# Mutations at the interface between a minibinder and the copper chaperone PCu(A)C

## The starting complex

The starting design was a helical minibinder of 88 residues that lay against PCu(A)C from Snodgrassella, mainly through its first two helices. All structures and effects on binding described here came from computational prediction, not from laboratory measurement.

Target sequence: MKKLLFTALLASYASLLMAKGIEANNAWVRFSVPGMSSSGVFMDLDNQSGRDDILLSASTPVAMSAEVHETVETDGVMKMRSLSKGLPLPAGKVTHLQPGKMHIMLMGLKKPLAKDTTIPVRLTFRHARPLVLNVPVAIGPASADISQTENSHHMHH

Starting binder sequence: EEEEEEEEEEFIEKFKILWKAIQKYASKNRELLKKMQIAYMGFPPGPGEGPSEEFKRLMEAFMDVLKEHEEIRRKVMKEFKEELKKRQ

A model of the two together, with the target as the first chain:
Amino acid sequence: MKKLLFTALLASYASLLMAKGIEANNAWVRFSVPGMSSSGVFMDLDNQSGRDDILLSASTPVAMSAEVHETVETDGVMKMRSLSKGLPLPAGKVTHLQPGKMHIMLMGLKKPLAKDTTIPVRLTFRHARPLVLNVPVAIGPASADISQTENSHHMHH
Amino acid sequence: EEEEEEEEEEFIEKFKILWKAIQKYASKNRELLKKMQIAYMGFPPGPGEGPSEEFKRLMEAFMDVLKEHEEIRRKVMKEFKEELKKRQ
Repeated sequence: MKKLLFTALLASYASLLMAKGIEANNAWVRFSVPGMSSSGVFMDLDNQSGRDDILLSASTPVAMSAEVHETVETDGVMKMRSLSKGLPLPAGKVTHLQPGKMHIMLMGLKKPLAKDTTIPVRLTFRHARPLVLNVPVAIGPASADISQTENSHHMHH
Repeated sequence: EEEEEEEEEEFIEKFKILWKAIQKYASKNRELLKKMQIAYMGFPPGPGEGPSEEFKRLMEAFMDVLKEHEEIRRKVMKEFKEELKKRQ
């Protein structure tokens, strides 16, 4: 009996040590049409881990590559730059990947991204466990709110 | 809900027409097509905006990119407007 109670206590303690991480909320990917080779993934990254982190990379089977890009406007001209060292995710903050600010650029799309479908996206961090998301394809953030699944939080454990 | 879905379908249909015209007339200019895709990624819909307002902002972003490519802009807009008329 004491060994079973001790084992159960250790398992519970280990679960608590791994309970907090990074959550991805309100994820969506912009739909695409034939002839487009790229799209953008948007989300809110909520760092609940208590530790500063970095989004190092993203990947998806529907594209040849994915990169975190920042959008900068200069004199009415929008430019993108890759964040080659990753995207800082400050502890206790929500980092917004939104149109006109930052996004995950999908490059070399293997097929058009149809509205009301989903794509798998894997996120890799410096410290937190990786996330695998089922990301809905939408026109914009208002459309994506309807498509969000309630269980996306369970997948990043 | 039904109104937003109708607006979404209209956005998709108009975007297909617009992008097909862009590809037709800008296909030989890789830098321009790259700028057009950047504009597609970066147009900032406001909070609570629906598909119709998002398309308006997207069109503004595309026309801004094309402002220094007047021949392409004219051909794209002519074809876009002509294709829209066929769908009335």

On binder helix 1, Phe11, Ile12, Phe15 and Trp19 covered a nonpolar patch formed by target Phe31, Val33, Met36 and Ile139, while Glu8 made a salt bridge with target Lys115. On helix 2, Gln37, Tyr40 and Gly42 hydrogen-bonded to the target, and Met41 rested against target Ser39, Met80 and Met105. Each mutant was built on the running best, initially this design, and compared with it.

## The edges of the interface

The mutation Q23W replaced a helix 1 glutamine that lay against target Gly35 and hydrogen-bonded to its backbone. It was predicted to be tolerated. The tryptophan only grazed Gly35, suggesting that the hydrogen bond contributed little.

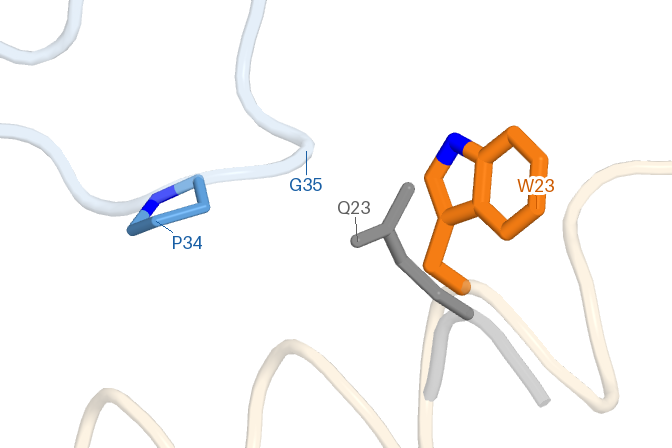
Q23W beside target Pro34 and Gly35, with the old side chain in gray, the new one in orange and target residues in blue. Dashes in these pictures mark polar contacts in a single prediction; a bond that most other predictions lack is treated as absent in the text.

In E4W/F43D, binder Glu4 had skimmed target Ala142 and Ile146, and Phe43, in the loop after helix 2, had leaned on target Arg30. Predicted binding was essentially unchanged. Trp4 settled against Ile146, while Asp43 made no steady contact. Either both positions mattered little or their effects cancelled.

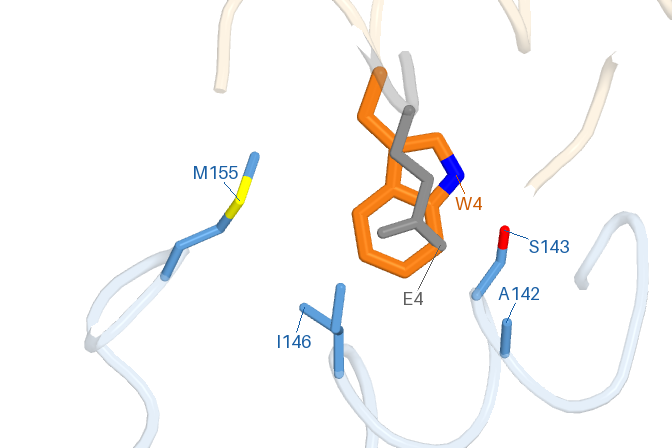
E4W near target Ala142, Ser143 and Ile146.

E4K/E8H/K16R/E49Q altered the binder's Glu8, which touched target Lys115, Ile139 and Ser143, and its Lys16, which met target Val33, along with two glutamates at the fringe near target Ala142. The set was predicted to be tolerated. His8 stayed against Lys115 and Ile139 without the salt bridge, and Arg16 still met Val33, so the charge pair appeared dispensable. The starting design remained the running best.

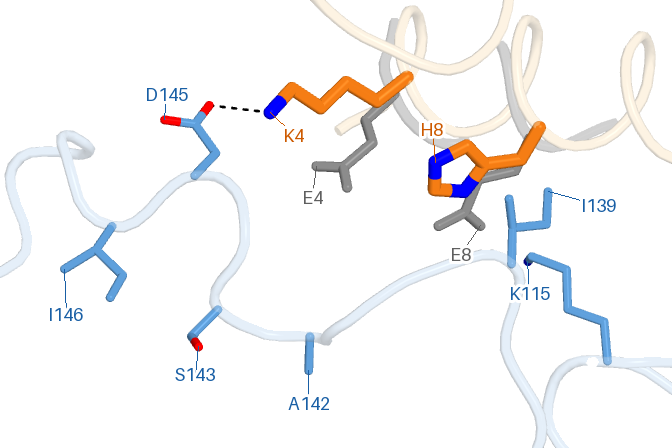
E8H and E4K with target Lys115, Ile139 and Asp145.

## Central positions on helices 1 and 2

M41H exchanged the binder methionine that contacted target Ser39, Met80 and Met105. Predicted binding stayed about the same. The histidine hydrogen-bonded to target Ser38 and Ser39, and its backbone to target Arg30, but it left Met80. The polar gains may have been offset by lost nonpolar contact and the cost of removing water from the ring.

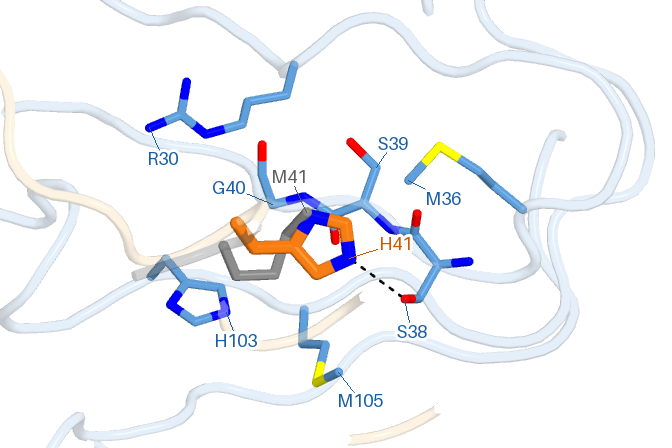
M41H among target Arg30, Ser38, Ser39 and Met105.

W19R/F43L removed the binder's aromatic rings from target Val33 and Met36 (Trp19) and from target Arg30 (Phe43). Predicted binding was far weaker. Arg19 bonded to the backbone of target Pro34 but abandoned Val33, binder Gln23 lost target Gly35, and Leu43 made a backbone hydrogen bond to Arg30. Because an earlier mutant had tolerated losing Phe43, the likelier cause was a charged side chain on the nonpolar patch.

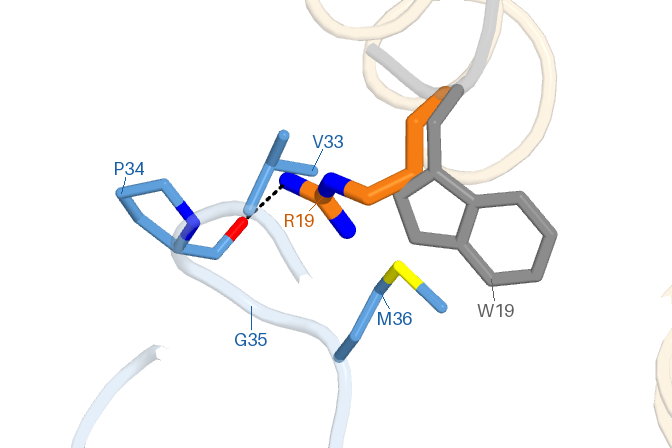
W19R beside target Val33, Pro34, Gly35 and Met36.

I12V/A39R shortened a binder isoleucine touching target Phe31, Lys115 and Ile139, and replaced an alanine that had no steady contact. The pair was predicted to be advantageous and became the running best. Val12 kept Phe31 and Lys115, Arg39 brushed target Met78, and binder Phe43 traded its packing against target Arg30 for a backbone hydrogen bond. These small shifts did not clearly explain the gain or assign it to either mutation.

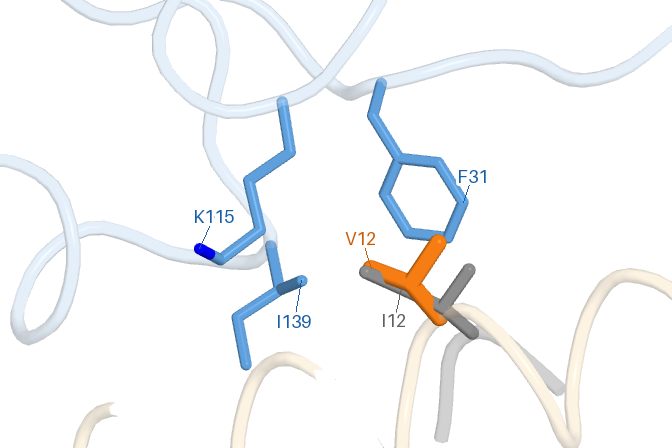
I12V against target Phe31, Lys115 and Ile139.

M41V acted on a binder methionine that now touched target Ser39, Gly40, Met80 and His103. Predicted binding was stronger, and the mutation was carried forward. Valine contacted Ser39, Met80, His103 and Met105 and made a backbone hydrogen bond to target Arg30, while binder Gln37 bonded to the backbone of target Ser37 and Ser38. The same bonds had appeared with histidine to no benefit, so the gain may have come from a compact nonpolar side chain that allowed them while retaining Met80.

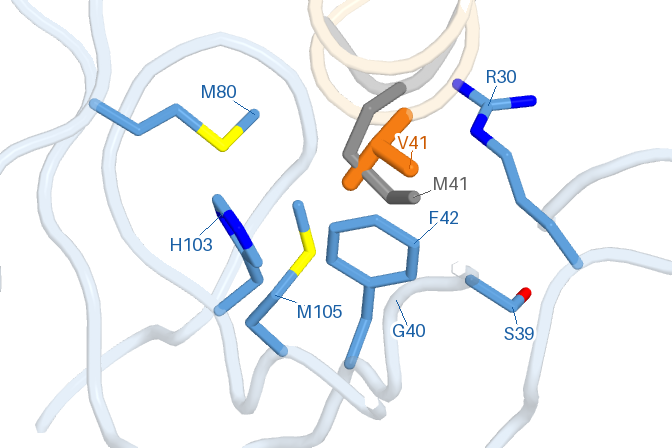
M41V with target Arg30, Ser39, Met80, His103 and Met105.

## Contacts around target Phe31, Ser37 and Lys115

E8R/V12I/Q37K/D64E changed the binder's Glu8, paired with target Lys115; Val12, on the Phe31 patch; Gln37, which met target Met36, Ser37 and Ser38; and Asp64, away from the interface. The combination was predicted to be damaging. Arg8 paired with target Asp145 instead, Ile12 touched the same residues as valine, and Glu64 stayed clear. Lys37 only skimmed Ser37. Its lost hydrogen bonds were a plausible cause, although reverting position 12 could also have contributed.

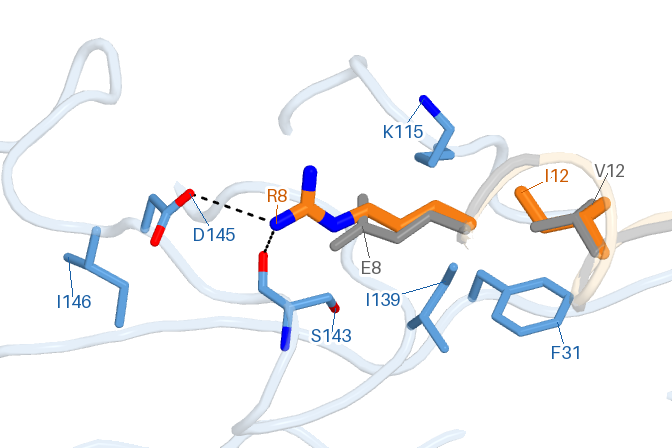
E8R and V12I near target Phe31, Lys115, Ile139 and Asp145.

In F11V/Q37Y/V41P/P44V, binder Phe11 had covered target Phe31 and Ile139, Gln37 and Val41 had made the contacts just described, and Pro44 had grazed target Pro99. A much weaker interaction was predicted. Val44 made fuller contact with Pro99, but Val11 lost Phe31, Tyr37 kept only target Met36, and Pro41 lost target Met80, Met105 and the bond to Arg30. Proline also strains helices, but with so many losses no single mutation could be blamed.

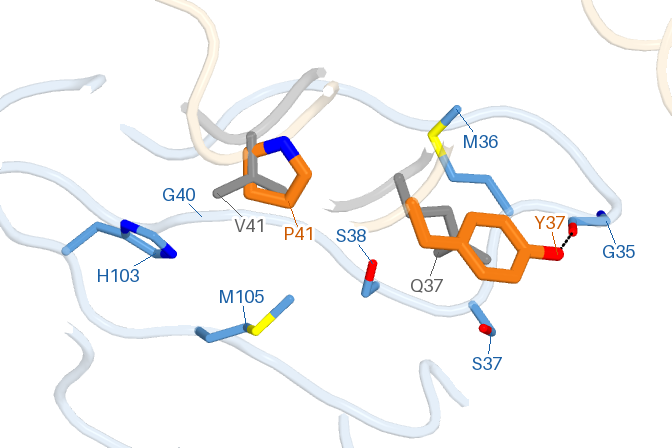
V41P and Q37Y with target Met36, Ser37, Ser38, His103 and Met105.

F15K/R39N/F43H/P44G replaced binder Phe15, seated on target Phe31, Val33 and Met36, together with residues that lightly touched target Met78 (Arg39) and Pro99 (Pro44) or bonded to Arg30 (Phe43). It was predicted to be severely damaging. The binder shifted on the target: Lys15 lost Met36, His43 moved to Met78, and binder residues 44 and 45 now bonded to Arg30. A charge amid the nonpolar patch was a likely cause, perhaps compounded by a more flexible loop.

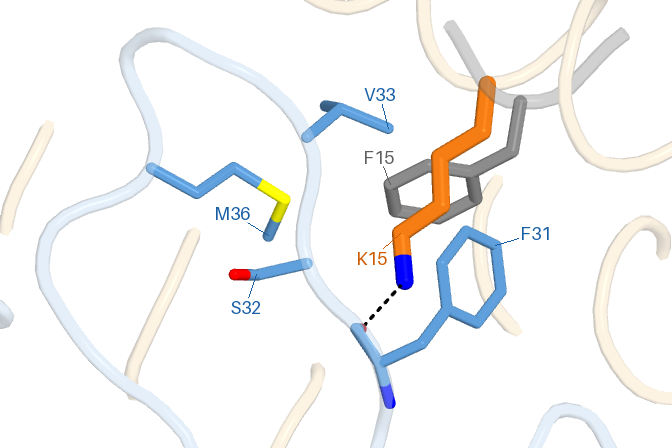
F15K over target Phe31, Val33 and Met36.

E4V/Q23N involved binder Glu4, by then without a steady contact, and Gln23, which rested on target Gly35. Predicted binding hardly moved. Val4 stayed clear of the target and Asn23 only brushed Gly35, consistent with both positions being peripheral.

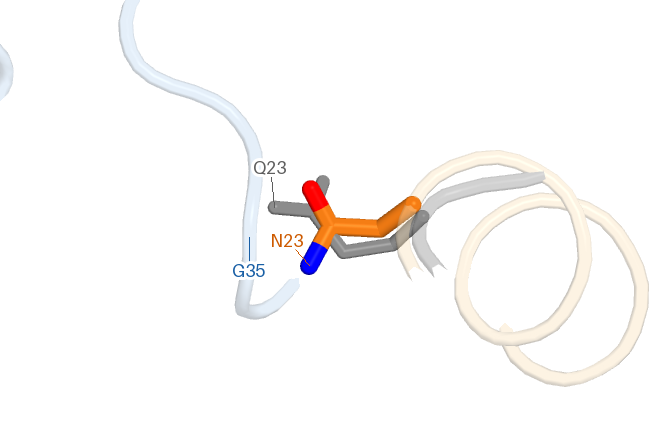
Q23N next to target Gly35.

E8N removed the binder glutamate that formed the salt bridge with target Lys115, bonded to Ser143 and touched Ile139. The change was predicted to be tolerated, although asparagine retained only Ile139. The salt bridge thus seemed to add little, perhaps because water competed for both charges. The running best still carried I12V/A39R/M41V.

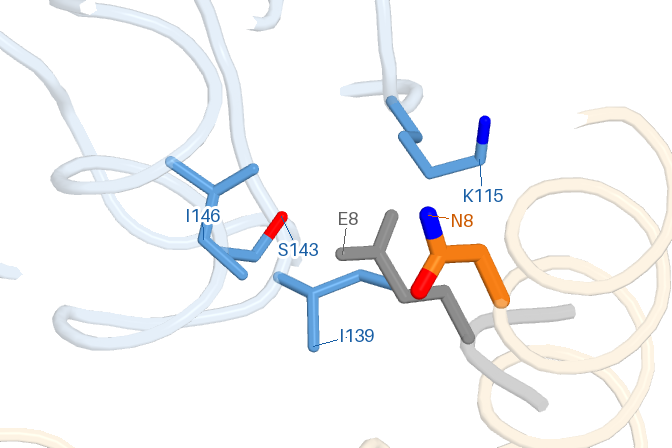
E8N with target Lys115, Ile139 and Ser143.

## Helix 2 and the target's methionines

G42M added a side chain where the binder had offered only a backbone hydrogen bond to target Gly100. Predicted binding was about equal, and the mutant was not retained. Met42 preserved that bond and reached target Thr71, Met78 and Met80, but binder Val41 lost Met80, so one contact may simply have displaced another.

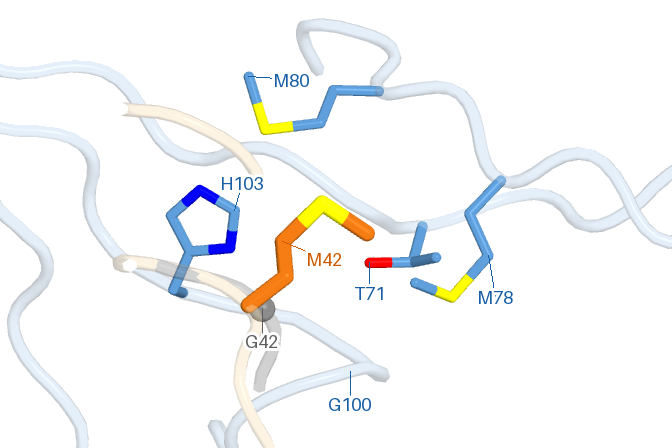
G42M among target Thr71, Met78, Met80 and Gly100.

W19F/Q37E/I38D/G42M combined that mutation with changes to binder Trp19 (on target Val33 and Met36), Gln37 (on Met36, Ser37 and Ser38) and Ile38 (on Met80). Stronger binding was predicted, and all four mutations entered the running best. Phe19 and Asp38 kept their predecessors' partners, and Glu37 kept the backbone bonds while also bonding to the Ser38 side chain. Met42 additionally reached target Lys79, and this time Val41 held on to Met80. Since G42M alone had been neutral, the gain presumably needed at least one of the other mutations, perhaps through a carboxylate accepting hydrogen bonds more strongly than an amide.

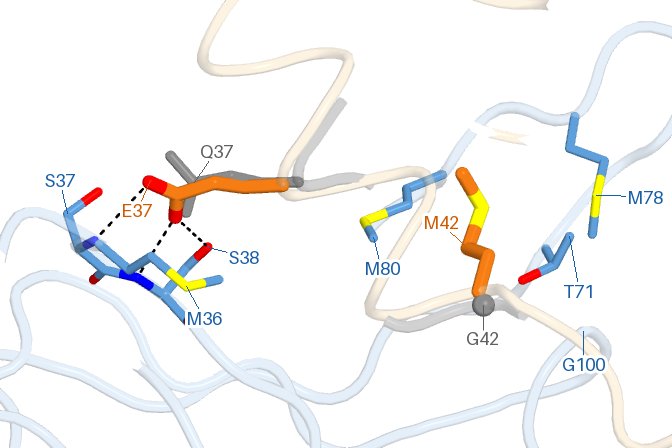
G42M and Q37E with target Ser37, Ser38, Thr71, Met78 and Met80.

E37D shortened the binder glutamate that touched target Met36 and bonded to Ser37 and Ser38. Predicted binding was weaker. Aspartate bonded only to Ser37, losing Met36 and Ser38. With the charge unchanged, the result pointed to a need for the reach that glutamate and glutamine share.

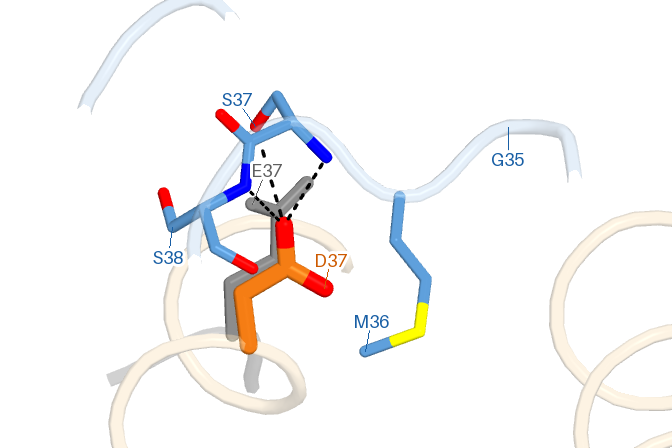
E37D beside target Met36, Ser37 and Ser38.

E8A/F19Y/Y40V/M42F altered binder Glu8 (on target Lys115 and Ile139), Phe19 (on Val33 and Met36), Tyr40 (on Arg30 and Met36, and bonded to the Phe31 backbone) and Met42 (on Thr71, Met78, Lys79 and Met80). The mutant was predicted to be highly damaging. Ala8 nearly lost contact, while Tyr19 kept its partners. Val40 gave up the Phe31 bond and the packing against Arg30, and the new phenylalanine at 42 touched only target Met80 and His103. Given the earlier tolerance at position 8, the helix 2 mutations were the likelier causes.

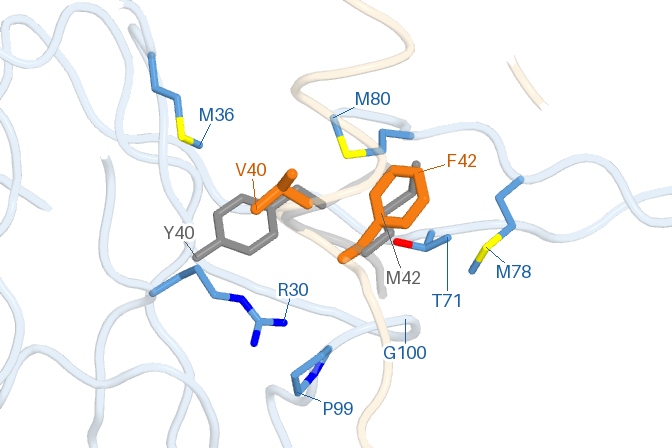
M42F and Y40V near target Arg30, Met36, Met78 and Met80.

Y40I, on its own, replaced the binder tyrosine that lay against target Arg30 and Met36 and bonded to the Phe31 backbone. Predicted binding weakened. Isoleucine still touched Arg30 and Met36, but the Phe31 bond disappeared, as did the backbone bond from binder Val41 to Arg30. The tyrosine's ring and hydroxyl probably helped hold this end of the helix in place.

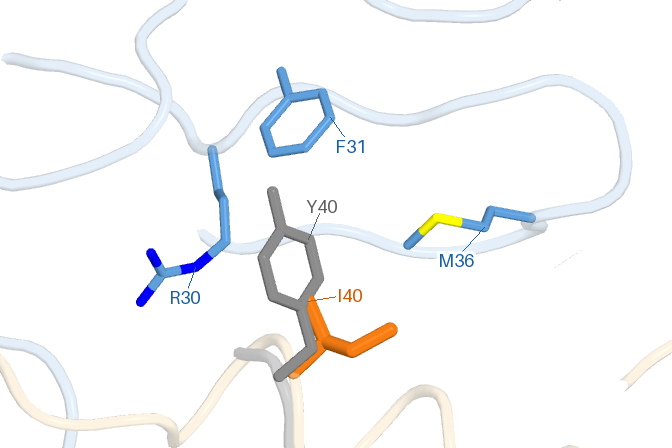
Y40I with target Arg30, Phe31 and Met36.

## The resulting interface

The best design overall carried I12V/W19F/Q37E/I38D/A39R/M41V/G42M. Its predicted binding was far stronger than that of the starting design, and its interface was modelled with confidence.

Final binder sequence: EEEEEEEEEEFVEKFKILFKAIQKYASKNRELLKKMEDRYVMFPPGPGEGPSEEFKRLMEAFMDVLKEHEEIRRKVMKEFKEELKKRQ

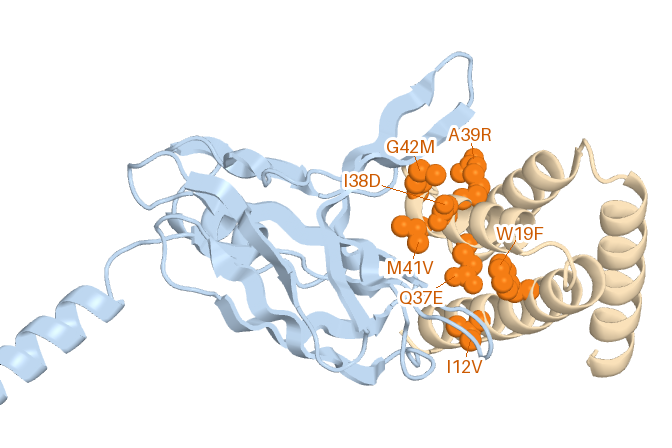
The whole final complex, with the target in pale blue, the binder in pale orange and side chains that differ from the start as orange spheres.

The predictions favored a nonpolar face on binder helix 1, with Phe11, Val12, Phe15 and Phe19 covering target Phe31, Val33, Met36 and Ile139. Mutants that put a positive charge at 15 or 19, or shrank 11, fared much worse, although each carried other mutations. Binder positions 4, 8 and 23 were permissive, and the salt bridge to target Lys115 appeared optional.

On helix 2, the predictions favored a side chain of glutamate's length at 37 to bond with target Ser37 and Ser38, tyrosine at 40 to reach the Phe31 backbone, and a compact nonpolar valine at 41 against target Met80, His103 and Met105. Methionine at 42 belonged to the best design but brought no gain alone, and Asp38 and Arg39 were never tested singly. The clearest substitutions to avoid were aspartate at 37 and isoleucine at 40, with weaker evidence against lysine or tyrosine at 37, valine at 40, proline at 41 and phenylalanine at 42.